# Nanobody design against a bacterial toxin

The target is a bacterial toxin, or possibly one domain of it.

Target sequence: MTLYVLRPRAQRDIEEIWDYTAATWSVAQAEAYIRQIQRSFEMLADDPRRGRNCEDIRAGYRRFRTGSHFIFYRTLEDGVDIVRILHQSMDFEQHL

Starting nanobody: AVQLQASGGGFVQPGGSLRLSCAASGFTIFLYVIGWFRQAPGKEREFVSYINGADGSTYYEDSVKGRFTISRDNSKNTVYLQMNSLRAEDTATYYCAAAGLGYYPNTLEEYDYWGQGTQVTVSS

In silico complex, binder last:
């Protein structure tokens, strides 16, 4: 019974990734990329220690790379709380 | 603007079938969980079923399992609820709702967007 939850801002991050990917390449590629990201959410929910500790940026957070993005999350008792999904080129401190 | 439009309700005899539609605009259902809820007169609104738009996974309340089937057509941005073997106790106003991606069995509070209802009446 491992679960993940997206915070409202993380849901908006997903929508922005969809819009960019679909406009830049195709709807089919956006679907594939979002499914890859969703599989990463499930994997992290099952094993939250897969991501790296990022105490140097924000206490209590971990990050996990998927494609060109990092998933930022916190561990819960039975899953993970997805805080942000940021492109690898972004200044994470400014966006967390 | 985000909108959900439920349709397809009607009058049907016990044992009959209906297909409800939930058409979304202002967002893609691929990025959301879409749920069906129902409310009978004088009762609390209750969860019926949901579908995850991204991976197509489904969940059903026990009382409808085996009789109702939720499905989606991402190209039409629409979710369907096929209701078979209808009973008098299925009589209700049916609502569709959307929530962000996640796991929400039996939870109304996680659904952010709600459509207008469509009436289903099952009477002998």
């Amino acid at each position: 019974m491992t679960l993940y939850v997206l915070r409202p801002r993380a849901q908006r991050d997903i929508e922005e990734i969809w819009d960019y990917t679909a406009a830049t390449w195709s709807v089919a590629q956006a679907e594939a990329y979002i499914r890859q990201i969703q599989r990463s959410f499930e994997m992290l929910a099952d094993d939250p220690r897969r991501g790296r500790n990022c105490e140097d940026i924000r206490a209590g957070y971990r990050r996990f790379r998927t494609g060109s993005h990092f998933i930022f999350y916190r561990t819960l008792e039975d899953g993970v709380d997805i805080v942000r999904i940021l492109h690898q080129s972004m200044d994470f401190e400014q966006h967390l | 603007a985000v909108q959900l439009q439920a349709s397809g309700g009607g009058f049907v005899q016990p044992g009959g079938s209906l297909r409800l539609s939930c058409a979304a605009s202002g967002f893609t259902i691929f990025l959301y969980v879409i749920g069906w809820f129902r409310q009978a007169p004088g009762k609390e609104r209750e969860f019926v079923s949901y579908i995850n738009g991204a991976d197509g996974s489904t969940y059903y309340e026990d009382s409808v399992k085996g009789r109702f089937t939720i499905s989606r057509d991402n190209s039409k941005n629409t979710v369907y609820l096929q209701m078979n073997s209808l009973r008098a106790e299925d009589t209700a106003t049916y609502y569709c709702a959307a929530a962000g991606l996640g796991y929400y069995p039996n939870t109304l509070e996680e659904y952010d967007y709600w459509g207008q209802g469509t009436q289903v009446t099952v009477s002998s």

Numbering runs sequentially along each chain, not by an antibody scheme. The target's site combines a helical surface (Q11, I14, E15, W18, D19, E31, I34, R35, Q38, F41, E42) with a strand from L3 to L6, preceded by M1 in a loop.

Initially, the binder's CDR1 loop covers the helices around target W18, CDR2 reaches target Q38, and CDR3 touches target Q11 and L3. All structures and binding effects here are computed, not measured. Each variant is made from the best design so far, called the template.

## 1. A to V at position 54

When A to V at position 54 is modeled, the complex is stabilized, and this variant becomes the template. In CDR2, alanine only grazes target R35 and Q38. Valine packs against both and against I34, and its backbone hydrogen-bonds to R35. Binder Y32 also gains packing on target Q11 and E15. The branched side chain probably fills spare room against the helix.

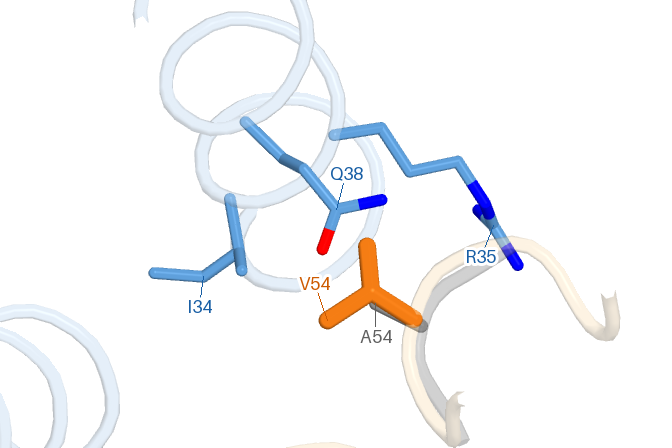
A to V at position 54 beside target I34, R35 and Q38, with the old side chain gray, the new one orange and target residues blue. Throughout, dashed lines are the polar contacts of just the one model drawn; the text follows the consensus of the predictions, so the two can differ.

## 2. G to P at position 102

Bottom line on G to P at position 102: much poorer predicted binding. Either residue at this CDR3 position only brushes target Y4. Although binder T28 gains packing on target W18, binder L101 loses its packing on target L6, and binder N52 its hydrogen bond to target Q38. Proline's constrained backbone may distort the loop.

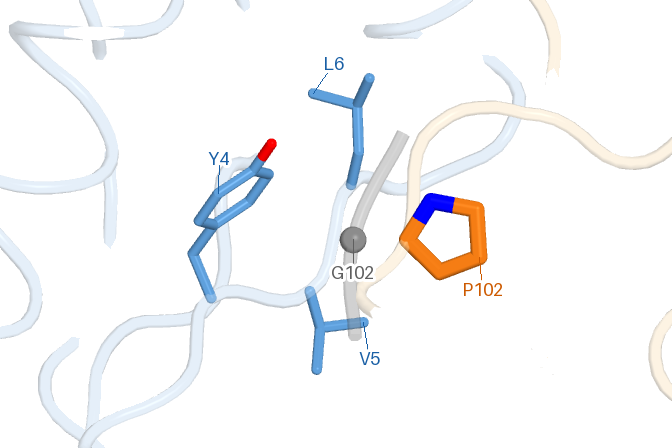
G to P at position 102, with target Y4, V5 and L6.

## 3. F to N at position 30, Y to N at position 32

Swapped into the template, F to N at position 30 and Y to N at position 32 severely impair predicted binding. In CDR1, F30 lies against target W18, E31, I34 and R35, while Y32 packs on target Q11 and E15 and hydrogen-bonds to E15. The small, polar asparagines merely skim W18 and Q11. Lost aromatic packing is the likely cost, though neither mutation is isolated.

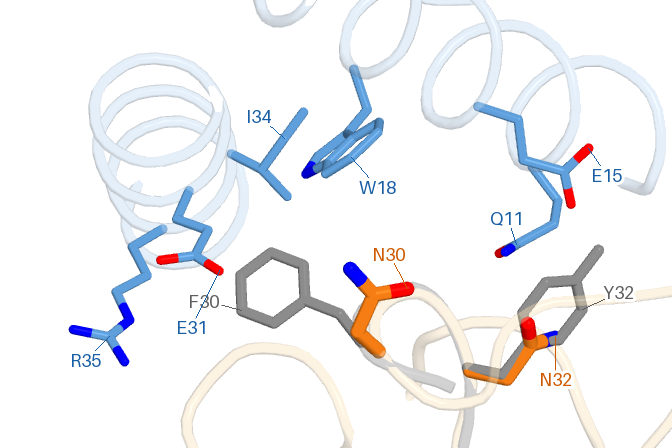
F to N at position 30 and Y to N at position 32, with target Q11, E15, W18 and I34.

## 4. F to H at position 30, D to N at position 55

When F to H at position 30 and D to N at position 55 are modeled, the complex is greatly destabilized. Histidine retains only the packing on target W18. In CDR2, N55 still hydrogen-bonds to target Q38 and replaces a like-charge approach to target E42 with a hydrogen bond, though binder N52 loses its bond to Q38. Since N55 looks locally favorable, suspicion falls on losing F30.

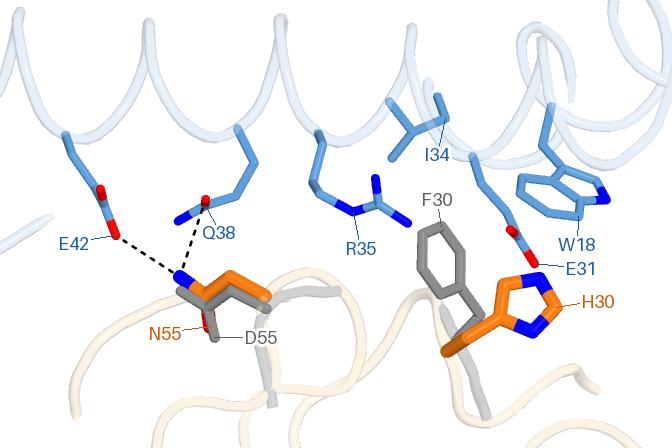
F to H at position 30 and D to N at position 55, with target W18, I34, Q38 and E42.

## 5. T to R at position 28, Y to T at position 103

Bottom line on T to R at position 28 with Y to T at position 103: improved predicted binding, so both are carried forward. In CDR1, arginine turns a glancing contact with target W18 into packing and forms a salt bridge with target D19.

In CDR3, Y103 rests on target M1 and L3. Threonine keeps L3, pairs backbone to backbone with target Y4, and also hydrogen-bonds to that backbone through its hydroxyl. Binder Y104 gains packing on L3. Either mutation could supply the benefit.

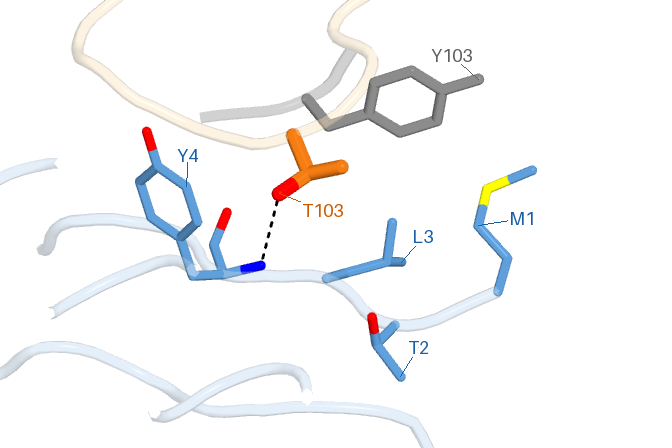
Y to T at position 103, with target M1, T2, L3 and Y4.

## 6. V to L at position 54, T to V at position 103

Introduced into the template, V to L at position 54 and T to V at position 103 sharply weaken predicted binding. L54 keeps target R35 and Q38 but loses I34. V103 preserves the backbone pairing with target Y4 but lacks the hydroxyl for the additional bond. Hydrogen bonds also vanish between binder N52 and D55 and target Q38, and between binder L101 and target L6, suggesting that both loops sit less well.

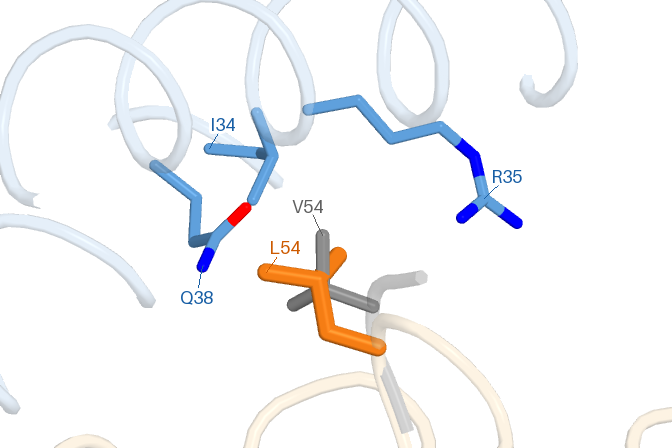
V to L at position 54, with target I34, R35 and Q38.

## 7. E to D at position 110

When E to D at position 110 is modeled, the complex is essentially unaffected, and the template keeps E110. Neither residue at this CDR3 position makes lasting contact with the target, which probably explains why a shorter acid is tolerated.

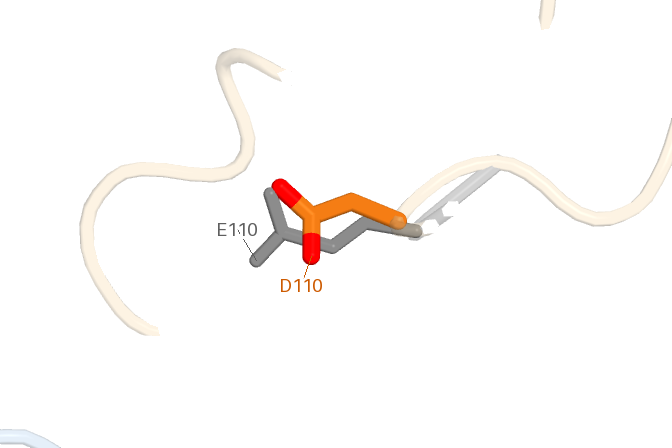
E to D at position 110, with no target residue near enough to draw.

## 8. R to T at position 28, L to G at position 101

Bottom line on R to T at position 28 with L to G at position 101: far poorer predicted binding. T28 still packs against target W18 but cannot form the salt bridge to D19. In CDR3, G101 keeps the backbone bond to target Q11 but loses both packing and backbone pairing with target L6. Binder N52 also releases target Q38. Flexible glycine may loosen the hold on the strand, although the mutations' effects are not separated.

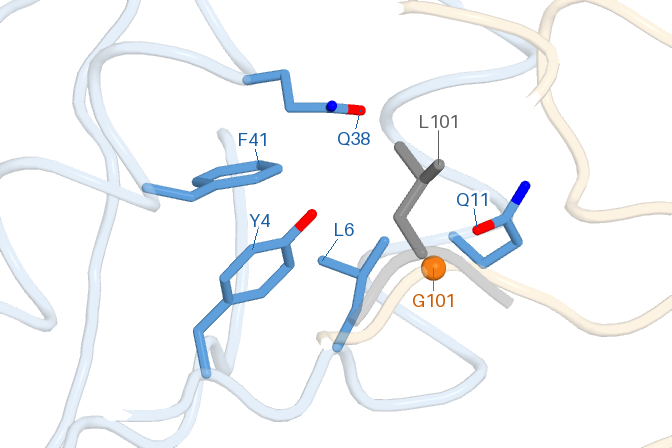
L to G at position 101, with target Y4, L6, Q11, Q38 and F41.

## 9. G to M at position 102

Swapped into the template, G to M at position 102 boosts predicted binding and is retained. Glycine hardly reaches target Y4 and V5, whereas methionine packs against V5. It probably adds hydrophobic contact without the backbone restriction that proline imposes.

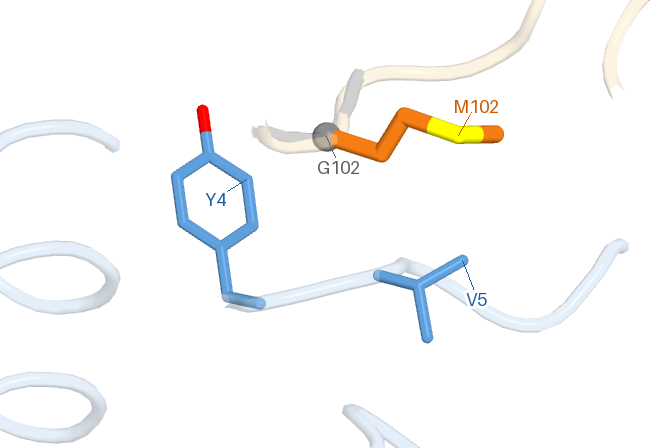
G to M at position 102, with target Y4 and V5.

## 10. N to S at position 52, T to L at position 103

When N to S at position 52 and T to L at position 103 are modeled, the complex is destabilized. In CDR2, the shorter serine loses the hydrogen bond to target Q38, as does the side chain of binder D55, while the backbones of binder G53 and D55 bond to Q38 instead. L103 keeps the strand pairing and adds packing on target Y4, but forfeits the hydroxyl bond. Binder L31 also slips off target I34. The new contacts apparently fail to repay these losses.

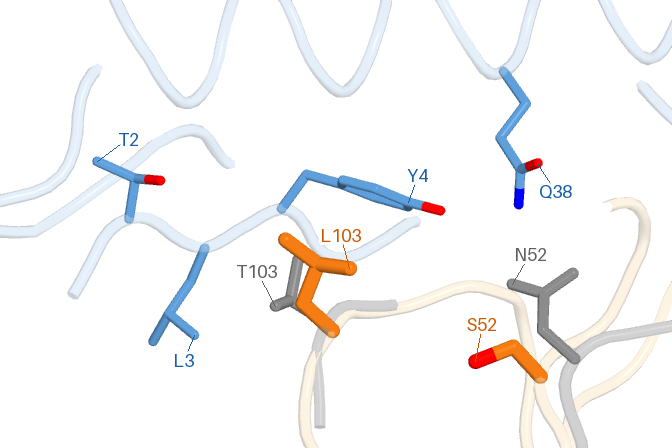
N to S at position 52 and T to L at position 103, with target L3, Y4 and Q38.

## 11. R to N at position 28

Bottom line on R to N at position 28: predicted binding is about the same, and R28 stays. Asparagine gives up the salt bridge to target D19 and most contact with W18. Those interactions therefore seem to contribute little, pointing to T103 as the likelier source of the gain in variant 5.

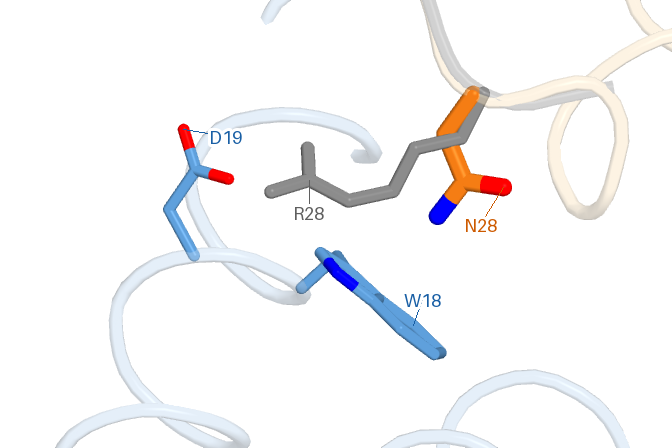
R to N at position 28, with target W18 and D19.

## 12. Y to R at position 32, L to T at position 101

Placed in the template, Y to R at position 32 and L to T at position 101 greatly impair predicted binding. R32 forms a salt bridge with target E15 but lacks tyrosine's packing on Q11 and E15. T101 lies against target Y4 and L6 without the backbone pairing to L6. Binder L31 loses target I14, and binder N52 loses target Q38. Complementary charge seems insufficient to offset the poorer fit.

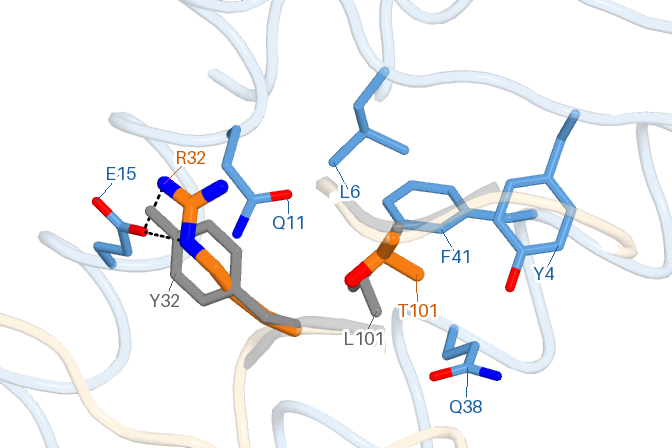
Y to R at position 32 and L to T at position 101, with target Y4, L6, Q11 and E15.

## 13. L to W at position 101

When L to W at position 101 is modeled, the complex is strongly destabilized. Tryptophan keeps leucine's contacts and additionally reaches target I14, I34, Q38 and F41. However, binder L31 no longer packs on I14, and binder N52 no longer bonds to Q38. The bulky ring probably crowds the other loops, so a residue can touch more of the target while the whole interface suffers.

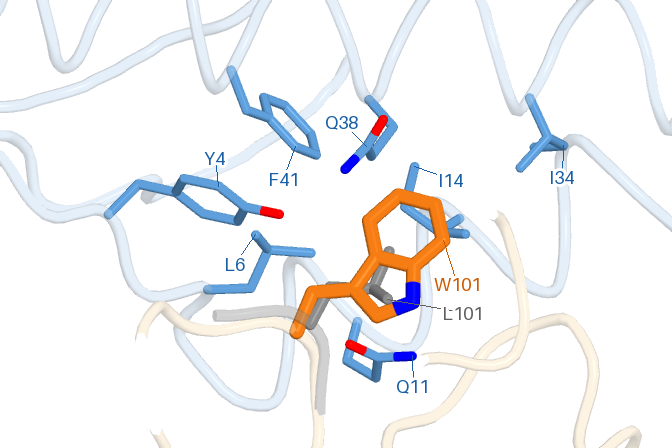
L to W at position 101, with target L6, I14, I34, Q38 and F41.

## 14. R to I at position 28

Bottom line on R to I at position 28: predicted binding is essentially unaffected, leaving the template unchanged. Isoleucine rests against target W18 but has no charge to pair with D19. Again the salt bridge appears dispensable.

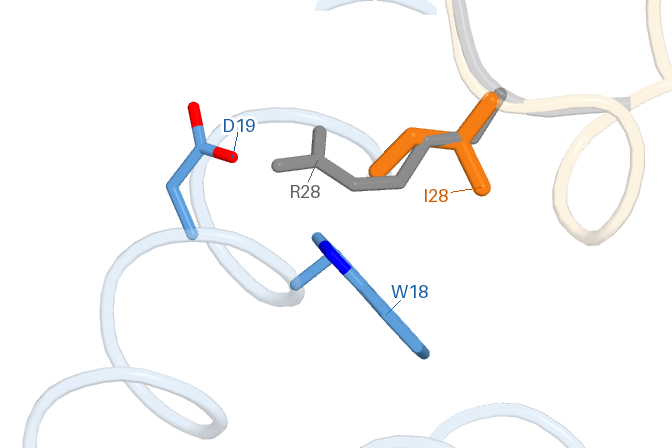
R to I at position 28, with target W18 and D19.

## 15. Y to F at position 32

Swapped into the template, Y to F at position 32 does not appreciably alter predicted binding, and Y32 stays. Phenylalanine preserves the packing on target Q11 and E15 without the hydrogen bond to E15, while binder L31 loses its packing on target I14. The ring appears to matter more than its hydroxyl.

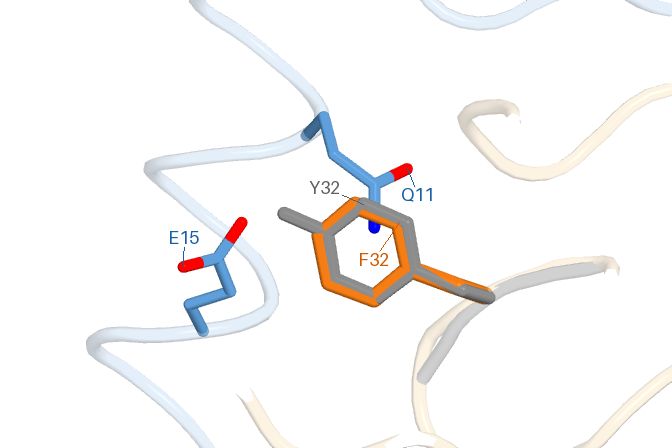
Y to F at position 32, with target Q11 and E15.

## 16. V to Q at position 54, G to L at position 100

When V to Q at position 54 and G to L at position 100 are modeled, the complex is severely destabilized. In the template, V54 sits against target I34, R35 and Q38, and G100 in CDR3 lightly touches target Q11. The variant cannot be placed reliably on the target, so contacts cannot explain the result.

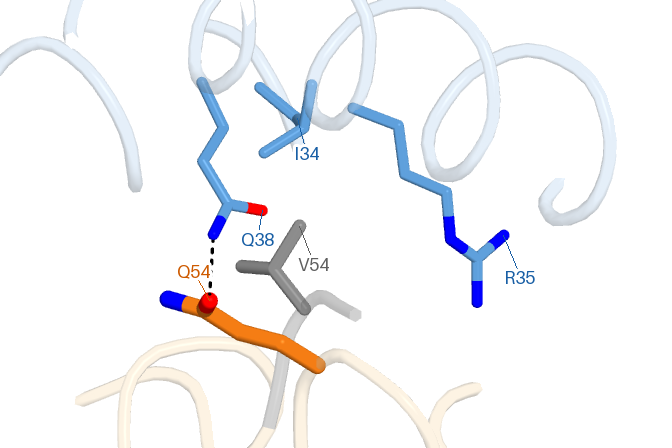
V to Q at position 54, with target I34, R35 and Q38.

## The final design

The best design is variant 9, with far better predicted binding than the start and a confidently modeled interface. It carries T to R at position 28, A to V at position 54, G to M at position 102 and Y to T at position 103.

Final sequence: AVQLQASGGGFVQPGGSLRLSCAASGFRIFLYVIGWFRQAPGKEREFVSYINGVDGSTYYEDSVKGRFTISRDNSKNTVYLQMNSLRAEDTATYYCAAAGLMTYPNTLEEYDYWGQGTQVTVSS

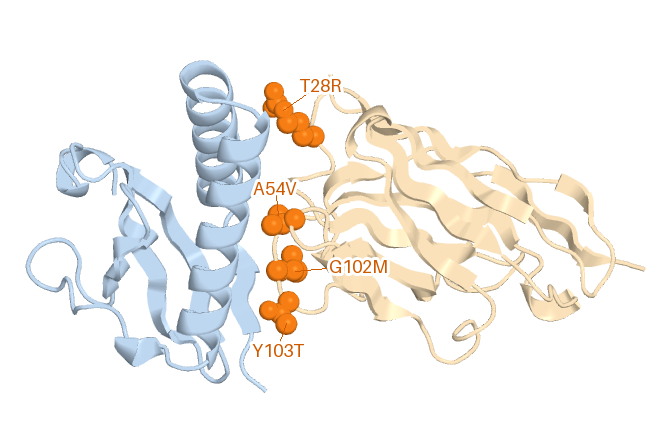
The final complex, with the target pale blue, the binder pale orange and side chains that differ from the start as orange spheres.

## What this target wants from a binder

On the helices, the predictions favor well-fitted hydrophobic packing: binder F30 and L31 against target W18 and I34, tyrosine or phenylalanine at position 32 over target Q11 and E15, and a compact valine at position 54. Binder N52 and D55 supply hydrogen bonds to target Q38, and many poorer variants lose the N52 bond.

Along the strand, they favor a CDR3 that pairs with the backbone of target Y4 and L6, with medium-sized leucine at position 101, flexible, hydrophobic methionine at 102 and hydroxyl-bearing threonine at 103. Binder position 28 tolerates varied chemistry, and 110 accepts either acid.

The predictions argue against tryptophan at 101 and proline at 102. Less certainly, because these mutations come in pairs, they also disfavor polar replacements for the aromatics at 30 and 32, longer side chains at 54, smaller ones at 101, and removing the hydroxyl at 103.